User: This site asks two things of a binder at once: cover a long, greasy surface built from helices, and get along with the acidic residues scattered around it. The target is a DUF4404 domain-containing protein from Chloroflexota, and the binder is a 70-residue minibinder. How does the starting design go about it?
Target sequence: MEKNELHDLLNQLHQEIKKTKEVDDKGLALLRDLEADIAALLDRSDETFEPVKSSVFKNMSDTIVHFEVTHPTLTDQVTKISDILSGAGI
Starting binder sequence: MSDDDDEEIEILFAKVLVAYILLKKKIEKIIKNDDDDDDDAIKILKSLLKNLKSAIRKFLNAVKKKKKKQ

In silico complex, binder last:
């Protein structure tokens, strides 16, 4: 059971949240663009819903690369927690 | 009312990153498995997209509110 590992990661995340610097203007712009692209994608019908071919996928890549540079420790810790959540039951 | 406004903003940002990475992992799994036409996978993707959009909007609103007070 990975319960103790998740608790340790959540405690580390909490400590990094306390130290998190403000998101810079480029990061805010990237998030605004990503939000707009997601809204446009969600307005499409199910028959044309192709998220891997949409600008959302490309904007996601630009956004995470930016935050890996500006918030490397937080991004790494969130990635580890997300691995556990997506692999629940391992 | 809250004296933890900065902590609330940073928590909202962390939620954006979590929602982002969960969505990214689901998309990568769909690409690898070639099962992107599954109705259940599409519904999960739409839910993760809605969660990411909502997290981004809440974070951006909190940033705007903090800048207005400063």

Advisor: With two helices. In helix 1, Phe13 and Leu17 lie against the target's Phe67 and Leu74. In helix 2, Leu49, Ile56 and Phe59 cover target residues from Leu28 to Leu42. Binder lysines pair with the target's acids, such as Lys25 with Asp83. Every structure and every effect on binding discussed here is a computer prediction, not a measurement.

User: Step 1 changes helix 2: methionine in place of Leu49 and lysine in place of Arg57. What happens?

Advisor: Predicted affinity hardly moves, so the starting design remains the current lead. Met49 keeps the target's Leu41 and Leu42 but loses Ile38 and Phe49, while Lys57 only grazes Glu35, which Arg57 had covered. Both swaps preserve the type of side chain, which may be why little changes.

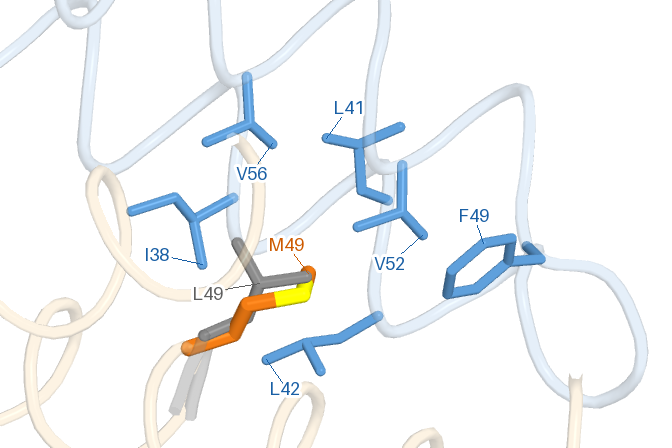
Methionine in place of Leu49, near the target's Ile38, Leu41, Leu42 and Phe49; the old side chain is gray, the new one orange and the target's residues blue. In every panel, a dashed line is a polar contact in that particular model; some don't hold up in repeat predictions, and the text doesn't count them.

User: Step 2 turns to the start of helix 1: asparagine in place of Glu10 and valine in place of Ala14.

Advisor: Predicted affinity increases, and this pair becomes the current lead. Asn10 still touches the target's Ile17 and Thr20, and its side chain now hydrogen-bonds to their backbone. Val14 keeps Ile17 and adds Leu13 and Leu74, probably because it is larger and greasier than alanine. The two mutations arrive together, so neither can claim the gain.

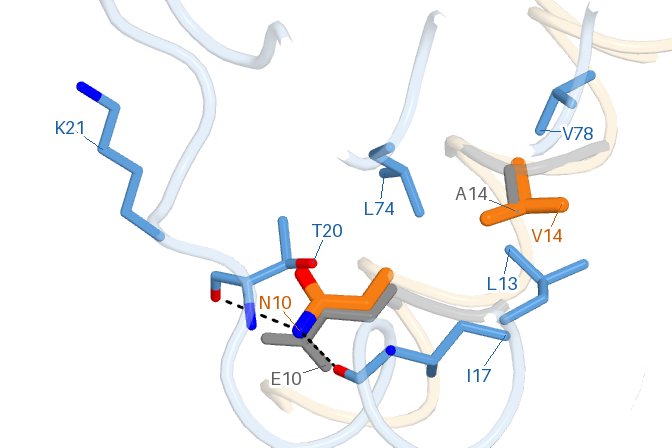
Asparagine in place of Glu10 and valine in place of Ala14, with the target's Leu13, Ile17, Thr20 and Leu74.

User: Step 3 combines leucine in place of Val18 and valine in place of Ile31, both in helix 1, with arginine in place of Lys46 in helix 2.

Advisor: No real change in predicted affinity; the current lead stays. Leu18 rests on the target's Val78 just as Val18 did, and residue 31 has no steady contact either way. Arg46 gives up Phe49 for light touches on Leu42 and Ser45. Each new side chain resembles the old one, which plausibly explains the flat result.

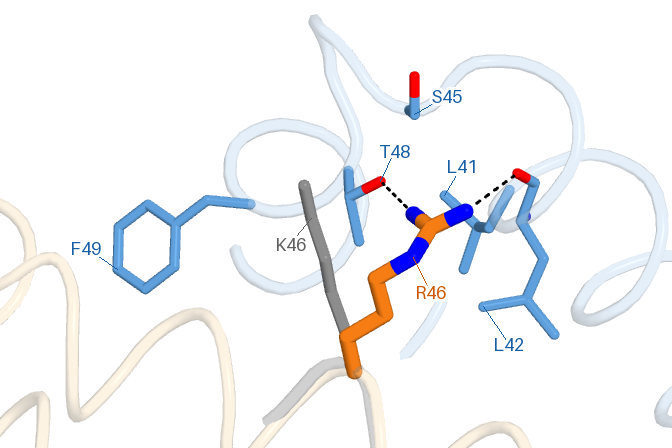
Arginine in place of Lys46, with the target's Leu42, Ser45 and Phe49.

User: Step 4: threonine in place of Lys25 in helix 1, plus threonine in place of Leu45 and methionine in place of Lys50 in helix 2?

Advisor: Again predicted affinity stays about level, and the lead is kept. Thr25 loses the salt bridge to the target's Asp83 and touches nothing steadily. Thr45 settles on Phe49 and Pro51, where Leu45 had only brushed Val52, and Met50 still covers Leu42. The new contacts may offset the lost charge pair.

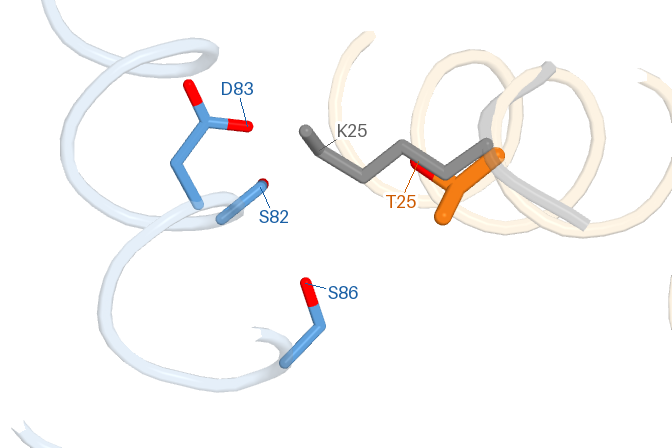
Threonine in place of Lys25, with the target's Ser82, Asp83 and Ser86.

User: Step 5 stays in helix 2: serine in place of Leu49, lysine in place of Ile56 and alanine in place of Lys68.

Advisor: Predicted affinity decreases sharply, so the lead stands. Lys56 gains a salt bridge to the target's Glu35 but loses Leu34, and Ser49 loses Ile38. Residue 68 has no steady contact before or after. The likely cost is polar side chains replacing greasy ones, though the trio doesn't show which matters most.

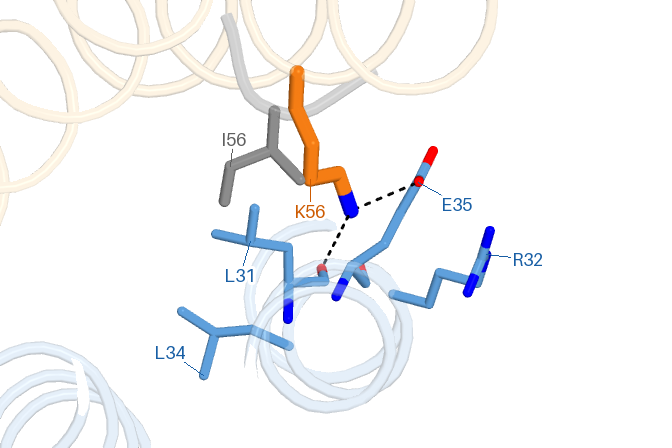
Lysine in place of Ile56, with the target's Leu31, Leu34 and Glu35.

User: Step 6: arginine in place of Lys46 and leucine in place of Lys53, both in helix 2?

Advisor: Predicted affinity is essentially unchanged, and the lead remains. Arg46 keeps the target's Phe49 and adds a side-chain hydrogen bond to the backbone of Leu42. Leu53 holds Ile38 and Ala39 and also reaches Glu35. Nothing in these contacts explains why the additions bring no benefit.

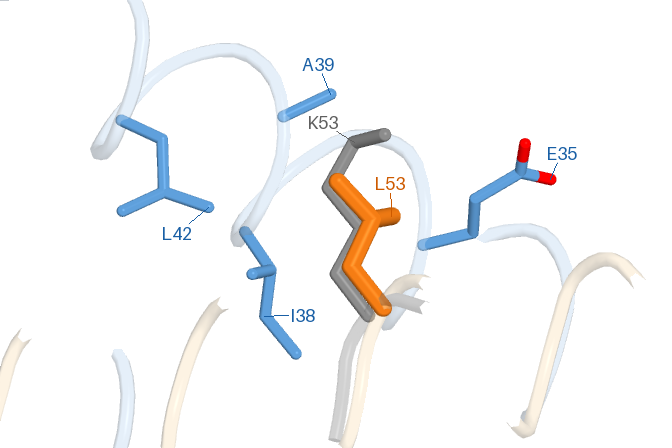
Leucine in place of Lys53, with the target's Glu35, Ile38 and Ala39.

User: Step 7 puts tryptophan in place of Val14 in helix 1 and threonine in place of Lys46 in helix 2.

Advisor: Predicted affinity decreases, and the lead is retained. Trp14 still meets the target's Leu13 and Ile17 but loses Leu74. Thr46 merely skims Leu42 and Phe49. Tryptophan may be too bulky for this spot, but the threonine could share the blame.

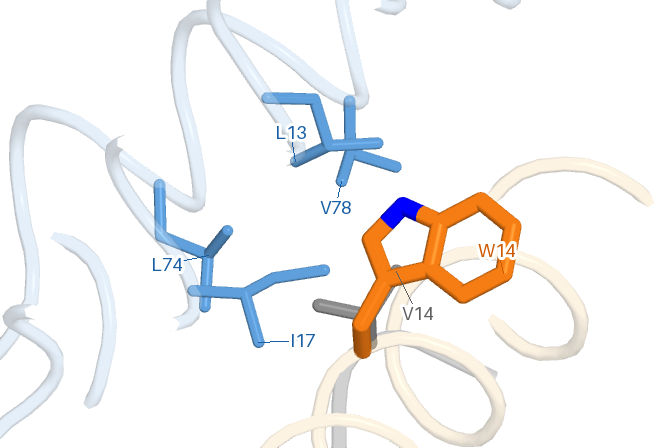
Tryptophan in place of Val14, with the target's Leu13, Ile17 and Leu74.

User: Step 8: isoleucine in place of Leu17 and tyrosine in place of Leu22 in helix 1, with lysine in place of Ile56 in helix 2?

Advisor: A large decrease in predicted affinity; the lead holds. The model can't place this variant reliably, so its new contacts can't be read. In the lead, Leu17 covers the target's Leu74 and Val78, Ile56 covers Leu31, Leu34 and Glu35, and Leu22 touches nothing steadily. Lysine's charge among those leucines is one plausible problem.

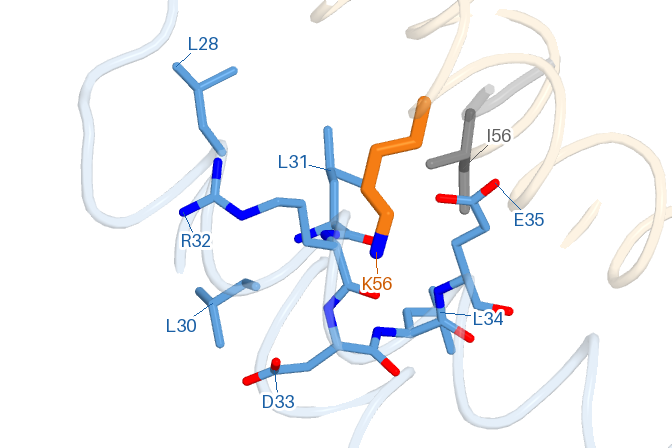
Lysine in place of Ile56, laid onto the earlier design's pose, with the target's Leu31, Leu34 and Glu35.

User: Step 9 is all in helix 1: leucine in place of Tyr20, threonine in place of Leu22 and valine in place of Ile31.

Advisor: Predicted affinity increases, and this trio joins the current lead. Leu20 loses the tyrosine's hydrogen bond to the backbone of the target's Met60, yet keeps Met60 and Ile64 and adds Thr63. Thr22 grazes Ser82, and Val31 now rests on Val52. A greasier residue 20 may suit this greasy patch, though the step doesn't separate the three.

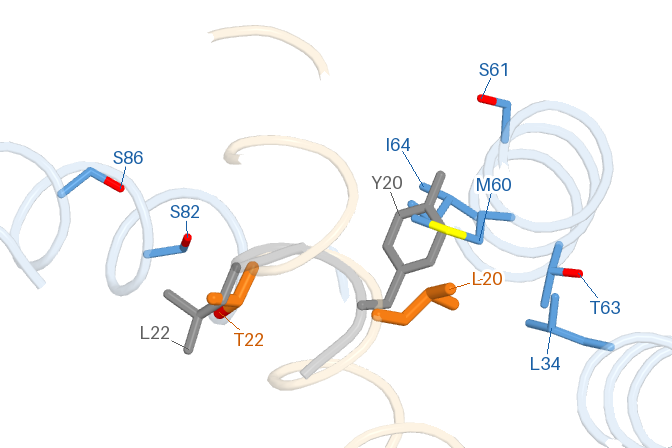
Leucine in place of Tyr20 and threonine in place of Leu22, with the target's Met60, Thr63, Ile64 and Ser82.

User: Step 10, on that new lead: aspartate in place of Asn10 in helix 1, with histidine in place of Leu49 and glutamate in place of Lys53 in helix 2.

Advisor: Predicted affinity falls steeply, so the lead is unchanged. No trustworthy pose emerges, leaving only the old contacts to discuss: Asn10 at the target's Ile17 and Thr20, Leu49 across Ile38, Leu41, Leu42 and Phe49, and Lys53 on Ile38 and Ala39. Extra negative charge facing an acid-rich target is a likely handicap.

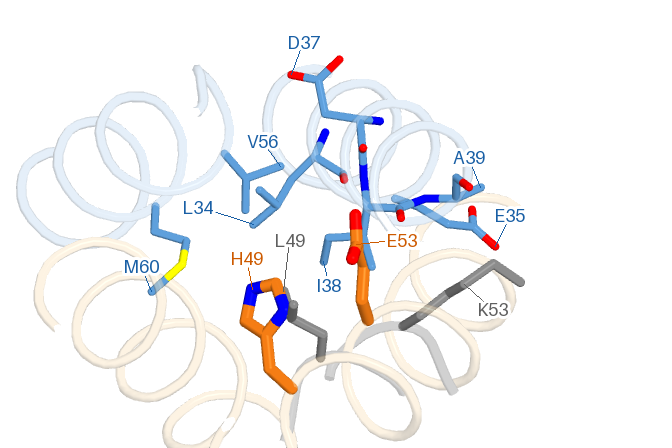
Histidine in place of Leu49 and glutamate in place of Lys53, laid onto the earlier design's pose, with the target's Glu35, Ile38 and Ala39.

User: Step 11: arginine in place of both Lys46 and Lys50 in helix 2?

Advisor: Predicted affinity stays put, as does the lead. Arg46 keeps its salt bridge to the target's Asp46 and its hold on Phe49, adding Leu42 and side-chain hydrogen bonds to the backbone of Leu42 and Arg44. Arg50 covers Leu42 as before. Positive charge is preserved at both positions, which fits the steady result.

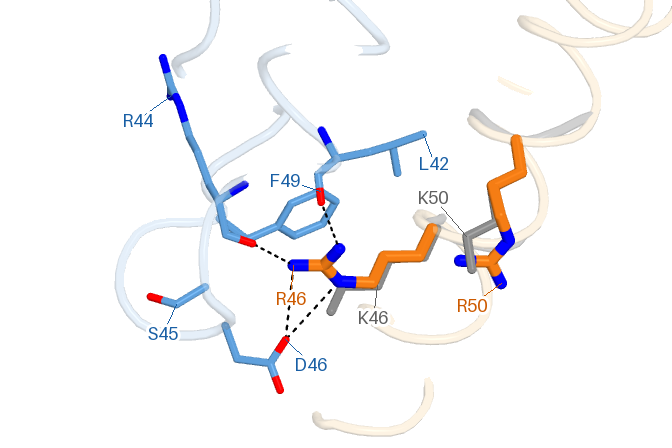
Arginine in place of Lys46 and Lys50, with the target's Leu42, Arg44, Asp46 and Phe49.

User: Step 12: leucine in place of Lys53 and histidine in place of Phe59, again in helix 2.

Advisor: Little difference in predicted affinity, and no new lead. Leu53 adds the target's Glu35 to Ile38 and Ala39. His59 keeps Val23 but loses Leu28 and Leu31, as might be expected of a smaller, more polar ring. A gain at 53 could be hiding a loss at 59; the pair can't settle that.

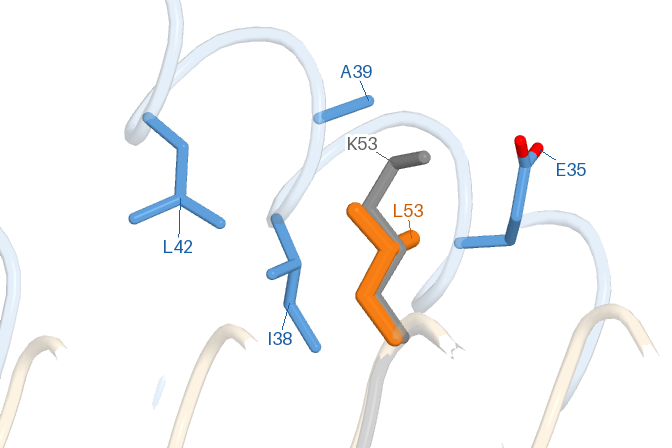
Leucine in place of Lys53, with the target's Glu35, Ile38 and Ala39.

User: Step 13: serine in place of Ala41, at the helix 2 end nearest the loop, and arginine in place of Lys46?

Advisor: Predicted affinity is flat once more, and the lead carries on. Residue 41 has no steady target contact as alanine or serine. Arg46 keeps the target's Asp46 and Phe49 and again gains Leu42 and the backbone hydrogen bonds. Both mutations look tolerated, probably because the charge at 46 survives.

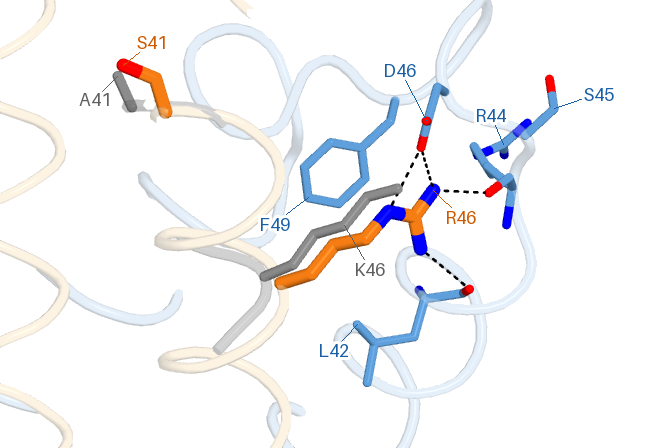
Arginine in place of Lys46 and serine in place of Ala41, with the target's Leu42, Arg44, Asp46 and Phe49.

User: Step 14: alanine in place of Lys24 in helix 1, with leucine in place of Ile56 and tryptophan in place of Leu60 in helix 2.

Advisor: Predicted affinity decreases, and the lead survives. Trp60 adds the target's Leu28 and a hydrogen bond to Glu35, but Leu56 loses Leu34, and Ala24 only skims Met60 and Ile64, likely because it is so short. Nearby, Lys53 and Arg57 lose their contacts too. The culprit isn't isolated.

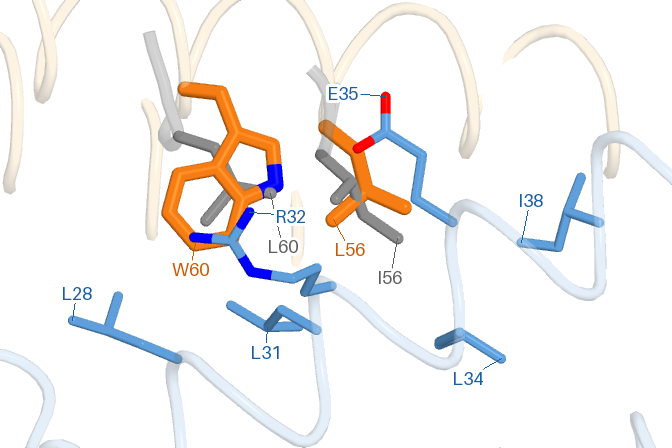
Tryptophan in place of Leu60 and leucine in place of Ile56, with the target's Leu28, Leu31, Leu34 and Glu35.

User: Step 15: methionine in place of Lys24 and alanine in place of Ile27 in helix 1, plus phenylalanine in place of Leu52 in helix 2?

Advisor: Predicted affinity is much the same, so the lead stays. Met24 keeps the target's Met60, Ser61 and Ile64 and adds Phe57. Ala27 retains only Phe57, losing Val52 and Met60, while Phe52 adds Leu34 and Met60 to Ile38. The larger greasy side chains may make up for the smaller one.

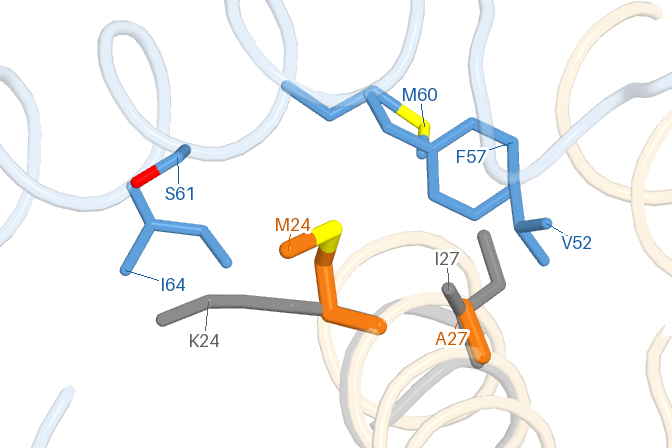
Methionine in place of Lys24 and alanine in place of Ile27, with the target's Val52, Phe57, Met60 and Ile64.

User: Step 16, all in helix 1: alanine in place of Leu17, tyrosine in place of Leu20 and asparagine in place of Lys25.

Advisor: Predicted affinity decreases greatly; the lead is untouched. Ala17 keeps the target's Val78 but loses Phe67 and Leu74. Tyr20 regains the hydrogen bond to the backbone of Met60 but loses Thr63, and Asn25 gives up the salt bridge to Asp83. Alanine's small size at 17 is a likely contributor, not a proven one.

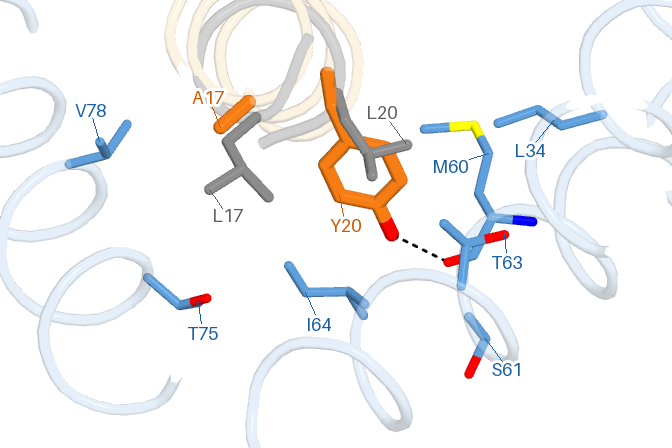
Tyrosine in place of Leu20 and alanine in place of Leu17, with the target's Met60, Thr63, Ile64 and Val78.

User: Step 17: glutamine in place of Leu20, isoleucine in place of Leu23 and isoleucine in place of Val31, all in helix 1?

Advisor: Predicted affinity barely shifts, and the lead is kept. Gln20 still covers the target's Met60 and Ile64, swapping Thr63 for Leu34. Ile23 stays on Met60, and Ile31 adds Phe57 to Val52. That extra greasy contact may balance the more polar residue 20.

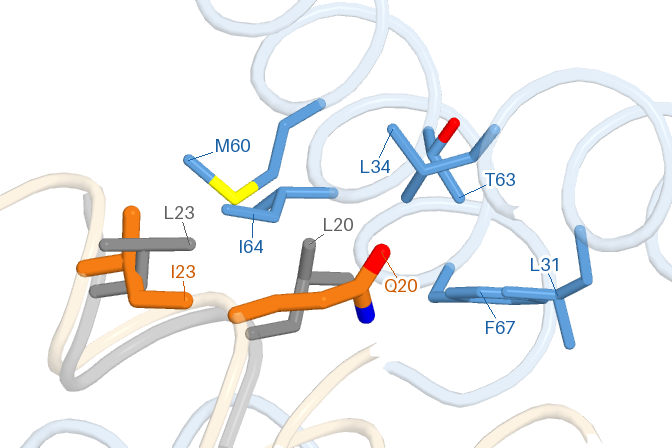
Glutamine in place of Leu20 and isoleucine in place of Leu23, with the target's Leu34, Met60, Thr63 and Ile64.

User: Step 18: histidine in place of Lys25 in helix 1, with aspartate in place of Lys53 and tryptophan in place of Ile56 in helix 2.

Advisor: Predicted affinity drops a long way, and the lead stands. Trp56 keeps all of Ile56's contacts and adds the target's Ile38. His25 trades the salt bridge to Asp83 for a hydrogen bond to Ser82. Asp53 loses Ile38 and Ala39 and sits near Glu35, where like charges probably repel.

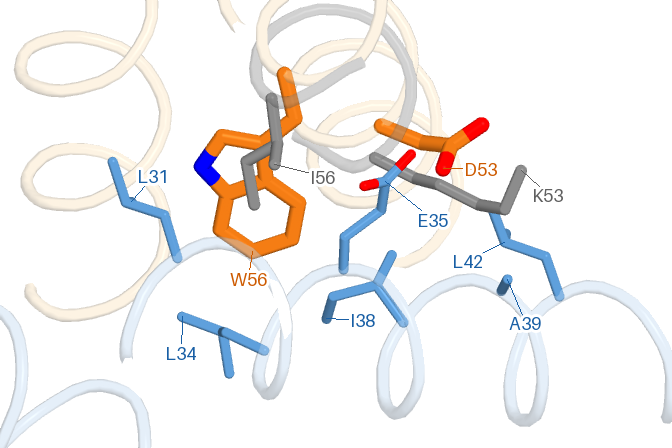
Tryptophan in place of Ile56 and aspartate in place of Lys53, with the target's Leu31, Leu34, Glu35 and Ile38.

User: Which design ends up best?

Advisor: The lead from step 9, carrying Asn10, Val14, Leu20, Thr22 and Val31. Its predicted affinity is far higher than the starting design's.
Final binder sequence: MSDDDDEEINILFVKVLVALITLKKKIEKIVKNDDDDDDDAIKILKSLLKNLKSAIRKFLNAVKKKKKKQ

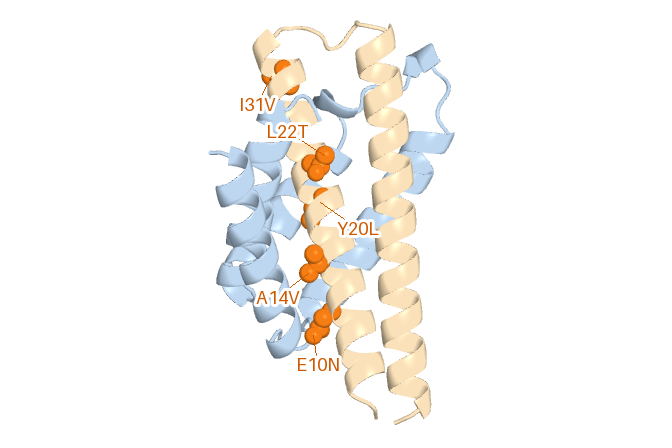
The whole final complex, target pale blue and binder pale orange, with the side chains that differ from the start as orange spheres.

User: So what does this target want from a binder?

Advisor: The predictions favor a greasy core on both helices. In helix 1, Phe13, Val14, Leu17 and Leu20 cover the target from Leu13 to Val78. Medium-sized valine looks better at 14 than alanine or tryptophan, and both replacements for Leu17 come with large losses. Leucine seems to suit 20, although glutamine is tolerated in one combination. Asparagine at 10 fits well alongside Val14.

In helix 2, Leu49 and Ile56 deserve the most protection. Methionine is tolerated at 49, but serine and histidine appear only in variants that fall far. Every replacement of Ile56, by lysine, leucine or tryptophan, accompanies a loss.

Around that core, the predictions favor positive charge at 46, where arginine serves as well as lysine. Position 53 accepts lysine or leucine, but acids there coincide with steep drops, so avoid them near the target's Glu35. Lys25's salt bridge looks less essential, since threonine passes there in one combination. Most of these mutations are tried in groups, so treat each lesson as a strong hint, best checked with single changes.